# Binder variants against a MarR family regulator

The target was a DNA-binding MarR family transcriptional regulator from Actinomycetes.

Target sequence: MSTDPSAVFRRYLSALVLHSLASAEAAGLNATDYFVLNLLDLTGPLTSGELARWTGLSTGATTRMIDRLEQRGHVRRGYDPNDRRKVVVELGKPPKNVDKAVAGARRRIGAVIAEYSESEQATLFRYFAQAADAYQASTEELIERRTSMS

Starting binder: SAAERSERLARDFLRAAHRFRKAFRAGDDERAIRILEDFFRDTDEDALARALDRRLDDDALDVLFVRRMIQGPQRVFDALLQPDNLDEVRRELQ

This is the structural model for those sequences.
Amino acid sequence: MSTDPSAVFRRYLSALVLHSLASAEAAGLNATDYFVLNLLDLTGPLTSGELARWTGLSTGATTRMIDRLEQRGHVRRGYDPNDRRKVVVELGKPPKNVDKAVAGARRRIGAVIAEYSESEQATLFRYFAQAADAYQASTEELIERRTSMS
Amino acid sequence: SAAERSERLARDFLRAAHRFRKAFRAGDDERAIRILEDFFRDTDEDALARALDRRLDDDALDVLFVRRMIQGPQRVFDALLQPDNLDEVRRELQ
């Protein structure tokens, strides 16, 4: 086992991302399409342009992705109630088999967490909460700079 | 020609994506990630995006997802481990 912090973080991050890929396969989806469904679940409806930004796909590729997911019933196109000219993409029916893909990881990660003391768990979850806030603030700053520079 | 370079780039990427899939399905996660790192080490990703616009199959979409989700957070974490950067952040928080 490597003690190099960079290698440890890379291995952890790789494991998270590859588990997401495996979960997408269990649901019958490629990883990008699966990510988009999870993103929509988290944020609510998004425009095609916002989806293209999050996925890094071209406008054409994003449209083909939306069409593919709509064909399967996983998304639908609607309108922003505050701006009827703005087309948004919103969740439809959930993909199958996602619960099975997650259940094993939940048990195994739960067992790992249970080996830590109550104090250690509190420290760990405090870090995740604080890091999430820091990332969100950084994201908002990046979006604000892009908007004010247009 | 630019067209020939673009076609070769797309073909090389799709071959790397196939190799990634095989390694991943064999359970060889370290080799799967190494295949991607080796391909992207010397790759102009803007040129790749243009070359792949109409050739994005499931393997390509999987690889692009994995690349995007690992690269950013890893870069942030590695930057924090540099001694001068961490000391600077500590001073700014005092």
């Amino acid at each position: 086992m490597s003690t190099d912090p960079s290698a440890v973080f890379r291995r952890y991050l790789s494991a998270l991302v590859l588990h997401s890929l495996a979960s997408a396969e269990a649901a019958g989806l490629n990883a990008t399409d699966y990510f988009v469904l999870n993103l929509l679940d988290l944020t609510g409806p998004l425009t095609s342009g916002e989806l293209a930004r999050w996925t890094g796909l071209s406008t054409g590729a994003t449209t083909r992705m939306i069409d593919r997911l709509e064909q399967r019933g996983h998304v639908r196109r609607g309108y922003d109630p505050n701006d009827r000219r703005k087309v948004v993409v919103e969740l439809g029916k959930p993909p199958k088999n996602v619960d099975k893909a997650v259940a094993g990881a939940r048990r195994r990660i739960g067992a790992v967490i249970a080996e830590y003391s109550e104090s250690e768990q509190a420290t760990l979850f405090r870090y995740f909460a604080q890091a999430a806030d820091a990332y969100q603030a950084s994201t908002e700053e990046l979006i604000e700079r892009r908007t004010s520079m247009s | 020609s630019a067209a020939e370079r673009s076609e070769r780039l797309a073909r090389d990427f799709l071959r790397a994506a196939h190799r990634f899939r095989k390694a991943f399905r064999a359970g060889d996660d370290e080799r799967a990630i190494r295949i991607l790192e080796d391909f992207f080490r010397d790759t102009d990703e803007d040129a790749l995006a243009r070359a792949l616009d109409r050739r994005l199959d499931d393997d390509a979409l999987d690889v692009l997802f994995v690349r995007r989700m690992i690269q950013g957070p890893q870069r942030v974490f590695d930057a924090l481990l540099q001694p001068d950067n961490l000391d600077e952040v500590r001073r700014e928080l005092q």

All structures and effects described here are unverified computational predictions, not measurements.

## 1. Phenylalanine 20 to tryptophan

In the binder's first helix, Phe20 packed against target Leu18 and Leu21. Changing it to tryptophan was predicted to make binding drop sharply. The variant had no reliable placement on the target, possibly because the larger ring did not fit against the leucines. The starting design remained the current lead.

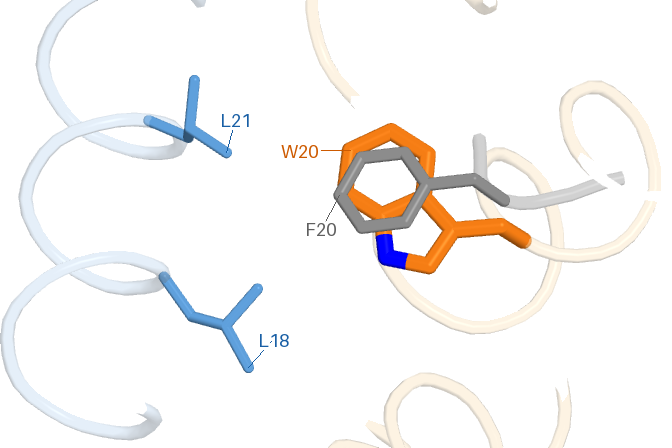
Phenylalanine 20 to tryptophan beside target Leu18 and Leu21, with the old side chain gray, the new one orange and target residues blue. Each close-up shows one of several predicted models, with close polar atoms joined by dashes; a bond that most other predictions lack is treated as absent in the text.

## 2. Phenylalanine 24 to leucine, arginine 68 to aspartate

Binder Phe24, also in helix 1, covered target Leu18, Leu21 and Ala22, while binder Arg68 in helix 4 only grazed target Thr55. The pair was flagged for lower predicted affinity and dropped. Leu24 kept both leucines but missed Ala22, and Asp68 made no lasting contact. Either the shorter reach or the charge reversal could have been responsible.

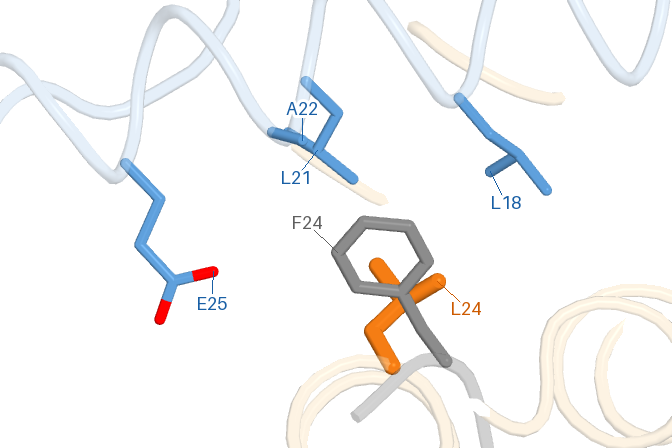
Phenylalanine 24 to leucine, with target Leu18, Leu21, Ala22 and Glu25.

## 3. Phenylalanine 20 to leucine, glutamate 37 to isoleucine

Binder Phe20 rested on the target's leucine pair, and Glu37 in helix 2 formed a salt bridge with target Arg10. Modelled binding after these changes was far weaker, and neither was kept. No dependable complex emerged. Leucine offers less packing surface and isoleucine cannot pair with a charge, so both may have contributed.

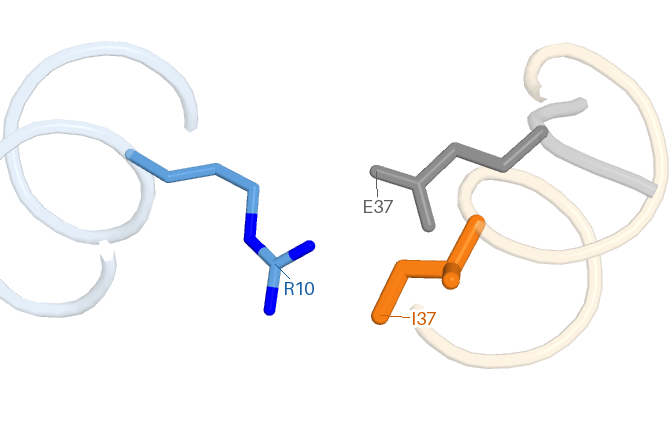
Glutamate 37 to isoleucine near target Arg10, with the variant laid onto the earlier design's pose.

## 4. Isoleucine 33 to alanine, methionine 69 to glutamine

Binder Ile33 in helix 2 lay against target Ser14 and Leu18, and Met69 in helix 4 against target Val17. This variant's affinity was estimated to be far below that of the current lead, which stayed. Its position on the target was uncertain. Shortening one side chain and making the other polar probably left this greasy surface poorly covered.

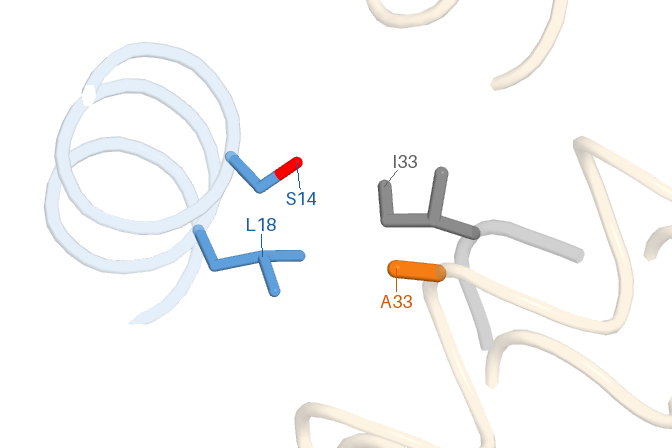
Isoleucine 33 to alanine, with target Ser14 and Leu18.

## 5. Arginine 68 to tyrosine, glutamine 74 to glutamate

Binder Arg68 brushed target Thr55. Further along helix 4, Gln74 packed on target Arg10 and hydrogen-bonded to the Ser6 side chain and the backbone of both residues. Introducing the two changes greatly decreased predicted affinity, and they were discarded. No convincing pose was found. Glutamate cannot donate hydrogen bonds to backbone carbonyls, but the new tyrosine could equally have been the cause.

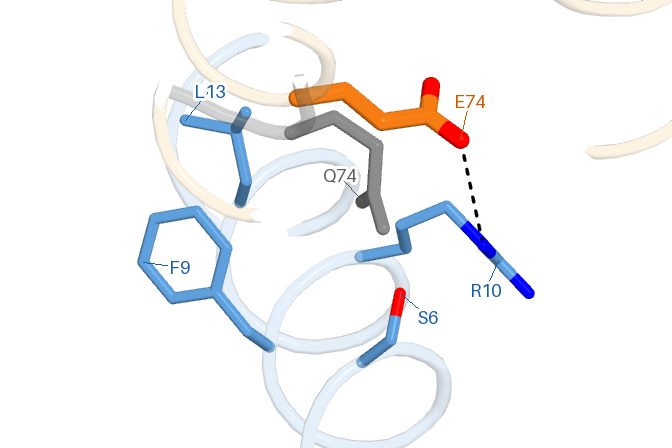
Glutamine 74 to glutamate, with target Ser6, Phe9, Arg10 and Leu13.

## 6. Proline 73 to tryptophan, phenylalanine 77 to leucine

In binder helix 4, Pro73 touched target Phe9 and Leu13, and Phe77 touched target Pro5, Ser6 and Phe9. Edited this way, the binder was expected to bind about as strongly, so the current lead stood. Trp73 packed on Leu13 and reached target Tyr135, Leu77 kept only Phe9, and Gln74 lost its hydrogen bonds. Gains and losses may have cancelled.

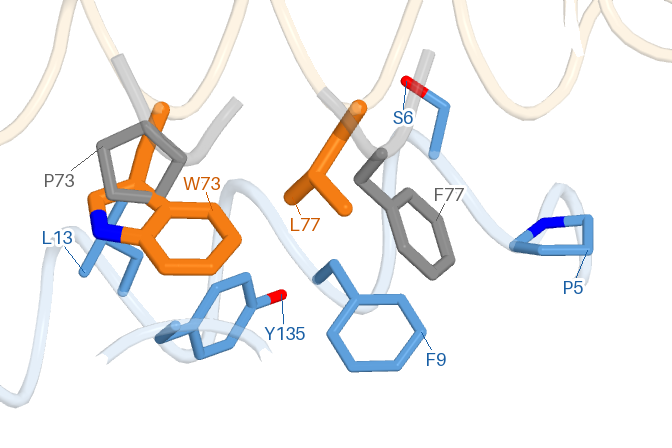
Proline 73 to tryptophan and phenylalanine 77 to leucine, with target Pro5, Ser6, Phe9, Leu13 and Tyr135.

## 7. Glutamine 74 to asparagine

Binder Gln74 hydrogen-bonded to target Ser6 and the Arg10 backbone. With asparagine in its place, binding was predicted to go up, and this variant became the current lead. Asn74 still packed on Arg10 but made none of those bonds, while binder Asp78 gained a salt bridge to Arg10. The shorter amide may have left room for that charge pair.

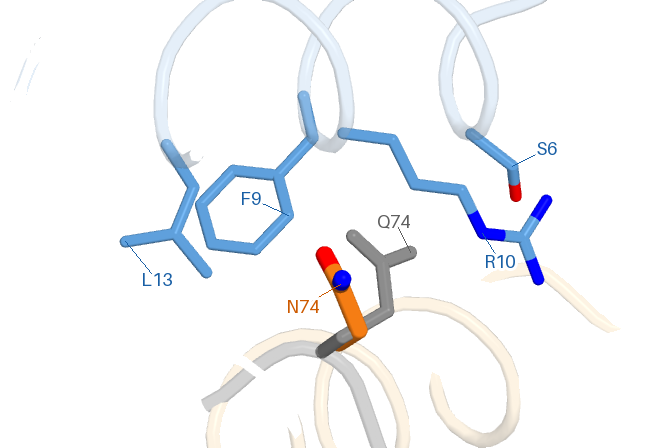
Glutamine 74 to asparagine, with target Ser6, Phe9, Arg10 and Leu13.

## 8. Aspartate 58 to asparagine, leucine 61 to alanine

Early in binder helix 4, Asp58 packed on and hydrogen-bonded to target Asn30. Leu61 packed on target Asn30 and Thr32, with a backbone hydrogen bond to the latter. The affinity prediction pointed steeply down, and both changes were set aside.

Asn58 kept its contacts, but Ala61 had no steady partner, and binder Asp53 lost hydrogen bonds to target Ser58 and Arg64. Losing the leucine's bulk, the aspartate's charge or both may have loosened this region.

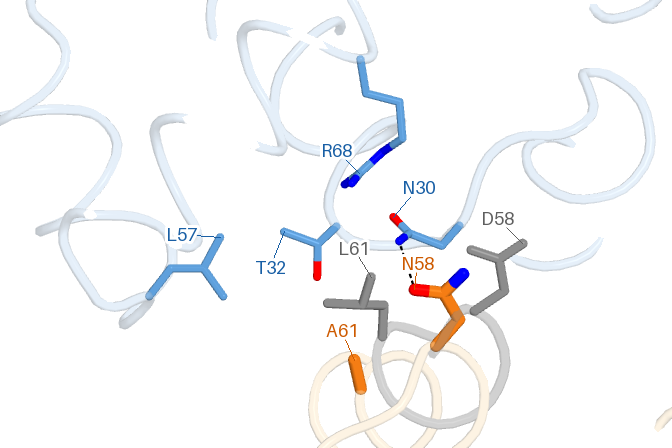
Leucine 61 to alanine and aspartate 58 to asparagine, with target Asn30, Thr32, Leu57 and Arg68.

## 9. Aspartate 62 to tyrosine

Binder Asp62 in helix 4 touched target Leu21 and Asn30 and hydrogen-bonded to the Ala31 backbone, but sat near the like charge of target Glu25. Computed binding after the change was much weaker, and aspartate was retained. The variant could not be placed reliably. Any relief from repulsion was probably outweighed by crowding or by losing the backbone bond.

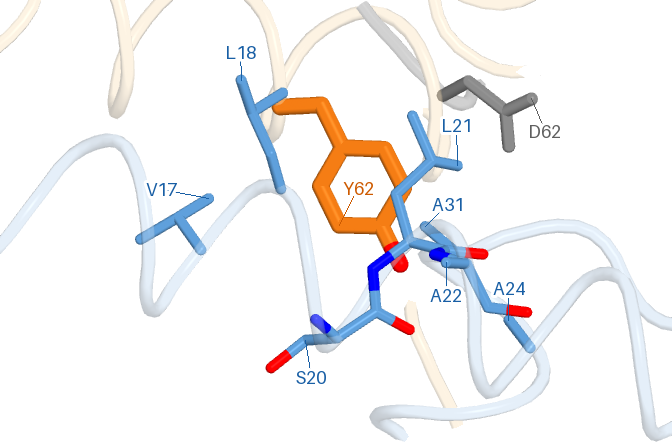
Aspartate 62 to tyrosine, laid onto the earlier design's pose, with target residues including Val17, Leu18, Leu21 and Ala31.

## 10. Arginine 21 to leucine, leucine 56 to tryptophan

Binder Arg21 in helix 1 formed a salt bridge with target Glu25. Leu56, in the loop before helix 4, lightly touched target Leu57 and Ala61. The variant's estimated affinity was lower than that of the current lead, so it went no further.

Leu21 only skimmed Glu25, and Trp56 packed on target Arg64. Binder Asp58 left target Asn30 for a salt bridge with target Arg68. The new contacts apparently did not offset the lost Glu25 pairing, the added loop bulk or both.

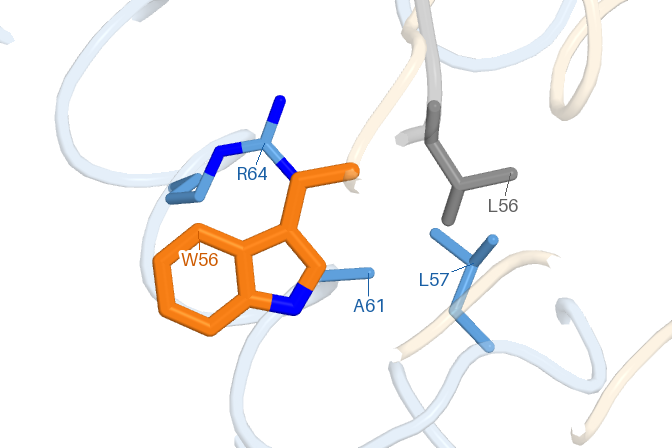
Leucine 56 to tryptophan, with target Leu57, Ala61 and Arg64.

## 11. Leucine 56 to glycine, asparagine 74 to glutamine

Binder Leu56 sat loosely by target Leu57 and Ala61, and Asn74 packed on target Arg10. Introducing these changes increased predicted affinity, and the variant became the current lead.

Gln74 recovered its original hydrogen bonds. Gly56 made only slight contact with target Arg64, but binder Asp58 moved from Asn30 to form salt bridges with both target Arg64 and Arg68. Glycine's flexibility may have let the loop present that acid to both arginines. Because position 74 had reverted, glycine was now the only difference from the starting design.

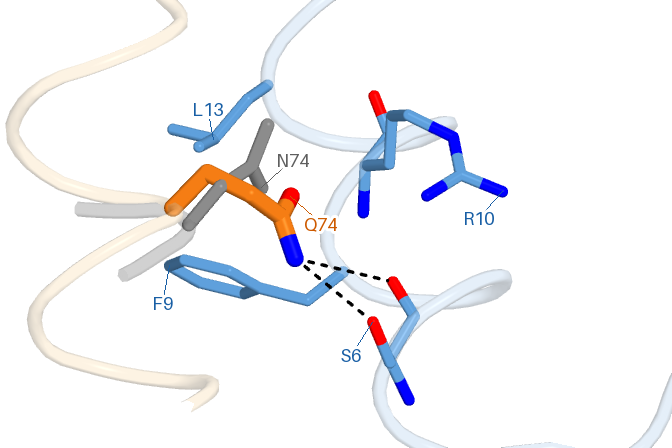
Asparagine 74 to glutamine, with target Ser6, Phe9, Arg10 and Leu13.

## 12. Glutamine 82 to arginine

Binder Gln82, in the loop after helix 4, had no persistent target contact. With arginine there, the binder was expected to bind about as strongly, and the change was not adopted. Arg82 found no partner either, suggesting that this position lay outside the interface.

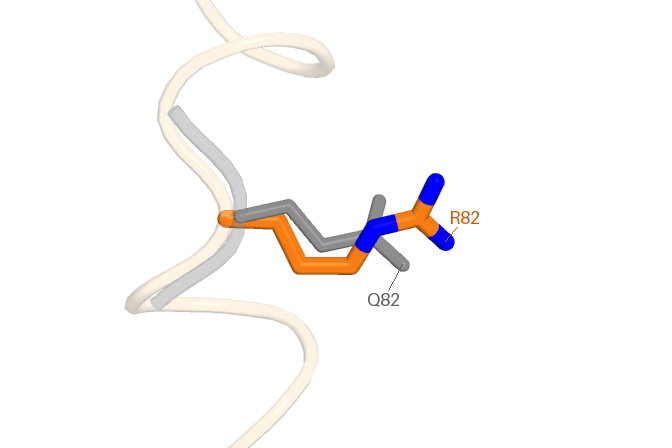
Glutamine 82 to arginine, with no target residue close enough to be drawn.

## 13. Phenylalanine 24 to methionine, valine 66 to tryptophan

Binder Phe24 packed on target Leu18, Leu21 and Ala22, while Val66 in helix 4 lightly touched target Val17, Leu18, Leu21 and Ala31. Applying both changes was predicted to make binding fall steeply, and the current lead was kept.

Met24 missed Ala22. Trp66 packed on Val17, Leu18 and Leu21, but binder Phe20 lost Leu18 and Met69 lost Val17. The large ring may have displaced its neighbours, although the methionine could share the blame.

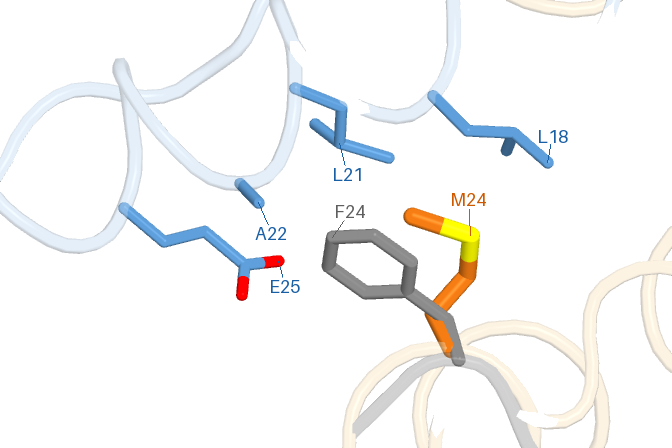
Phenylalanine 24 to methionine, with target Leu18, Leu21, Ala22 and Glu25.

## 14. Valine 66 to alanine

Binder Val66 made light contact with target Val17, Leu18, Leu21 and Ala31. The alanine variant was flagged for lower predicted affinity, so valine stayed. Ala66 merely grazed Val17. Valine's modest contacts therefore seemed useful, probably filling a small hydrophobic space that alanine left open.

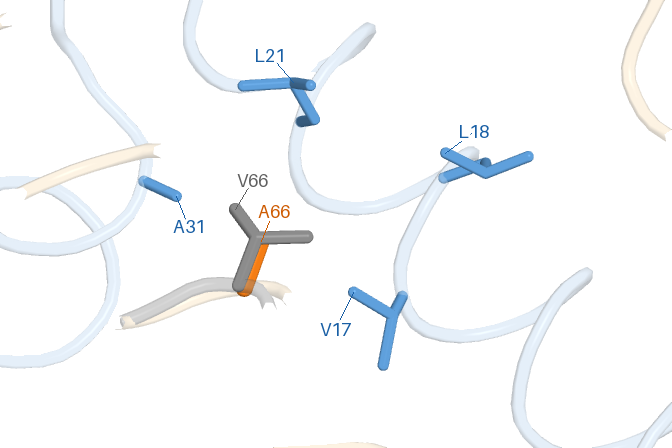
Valine 66 to alanine, with target Val17, Leu18, Leu21 and Ala31.

## 15. Phenylalanine 77 to tyrosine

Binder Phe77 lay against target Pro5, Ser6 and Phe9. Modelled binding after the change was about the same, and the current lead held. Tyr77 kept Phe9 and hydrogen-bonded to target Tyr127, but no longer packed on Pro5 or Ser6. Binder Ile70 picked up target Leu13, while Gln74 lost its bond to the Ser6 side chain. This looked like an even trade.

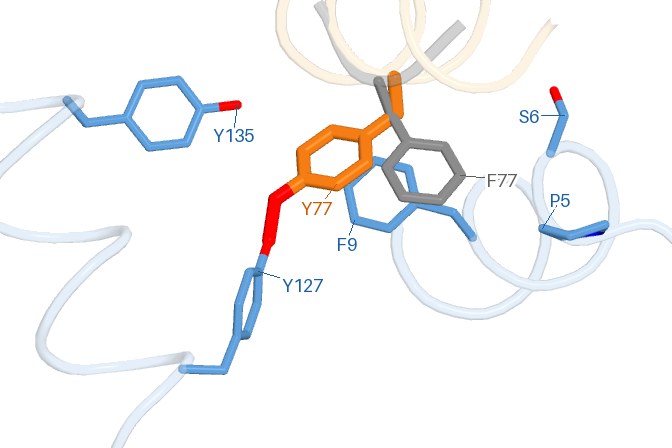
Phenylalanine 77 to tyrosine, with target Pro5, Ser6, Phe9, Tyr127 and Tyr135.

## 16. Phenylalanine 20 to glutamate, aspartate 53 to proline

Binder Phe20 packed on target Leu18 and Leu21. Asp53 in helix 3 hydrogen-bonded to target Ser58 and formed a salt bridge with target Arg64. This variant's affinity was estimated to be far below that of the current lead, and it was rejected. It had no trustworthy pose. Glutamate suits a leucine surface poorly, and proline removes the charge and can distort a helix, so either might have sufficed.

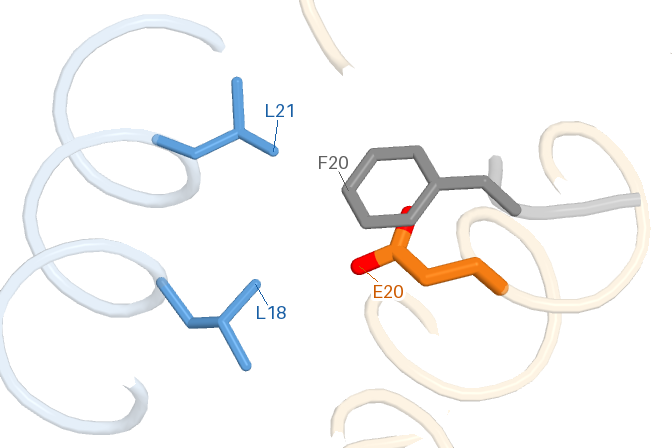
Phenylalanine 20 to glutamate, with target Leu18 and Leu21.

## Final design and what the target wants

The best design was variant 11, predicted to bind far better than the start with only one net change, leucine 56 to glycine.

Final binder: SAAERSERLARDFLRAAHRFRKAFRAGDDERAIRILEDFFRDTDEDALARALDRRGDDDALDVLFVRRMIQGPQRVFDALLQPDNLDEVRRELQ

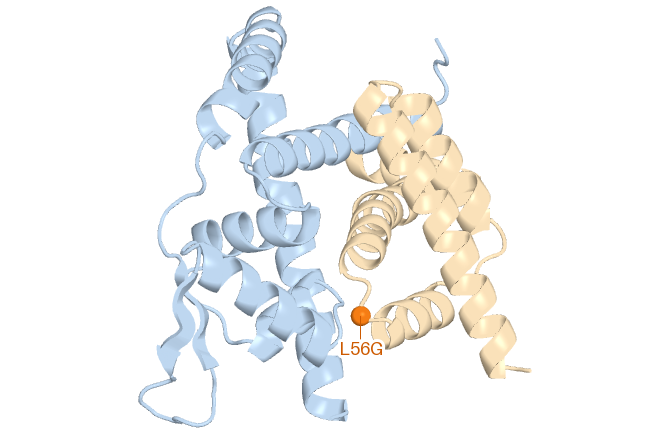
The final complex, with the target pale blue, the binder pale orange and the position that differs from the start shown as orange spheres.

The predictions favored closely fitted hydrophobic cover over target Val17, Leu18, Leu21 and Ala22, supplied by binder Phe20, Phe24, Ile33, Val66, Met69 and Ile70. Phenylalanine at 20 and valine at 66 had direct support from single changes, whereas the evidence for 24, 33 and 69 came from paired ones.

Around that core, the favored design matched the target's charges. Binder Arg21 and Arg25 met target Glu25, Glu37 met Arg10, Asp53 met Arg64, and Asp58 met Arg64 and Arg68, with glycine at 56 apparently helping. Binder Asp62 bonded to the backbone of target Ala31 and Thr32. Near the target's N-terminus, position 74 worked with either neutral amide, and 77 tolerated other hydrophobic or aromatic side chains.

The predictions argued against larger rings at binder positions 20 and 62 and against shrinking Val66. Less directly, they disfavored tryptophan at 66, trimming Leu61, putting polar groups in the core and removing the surrounding salt bridges.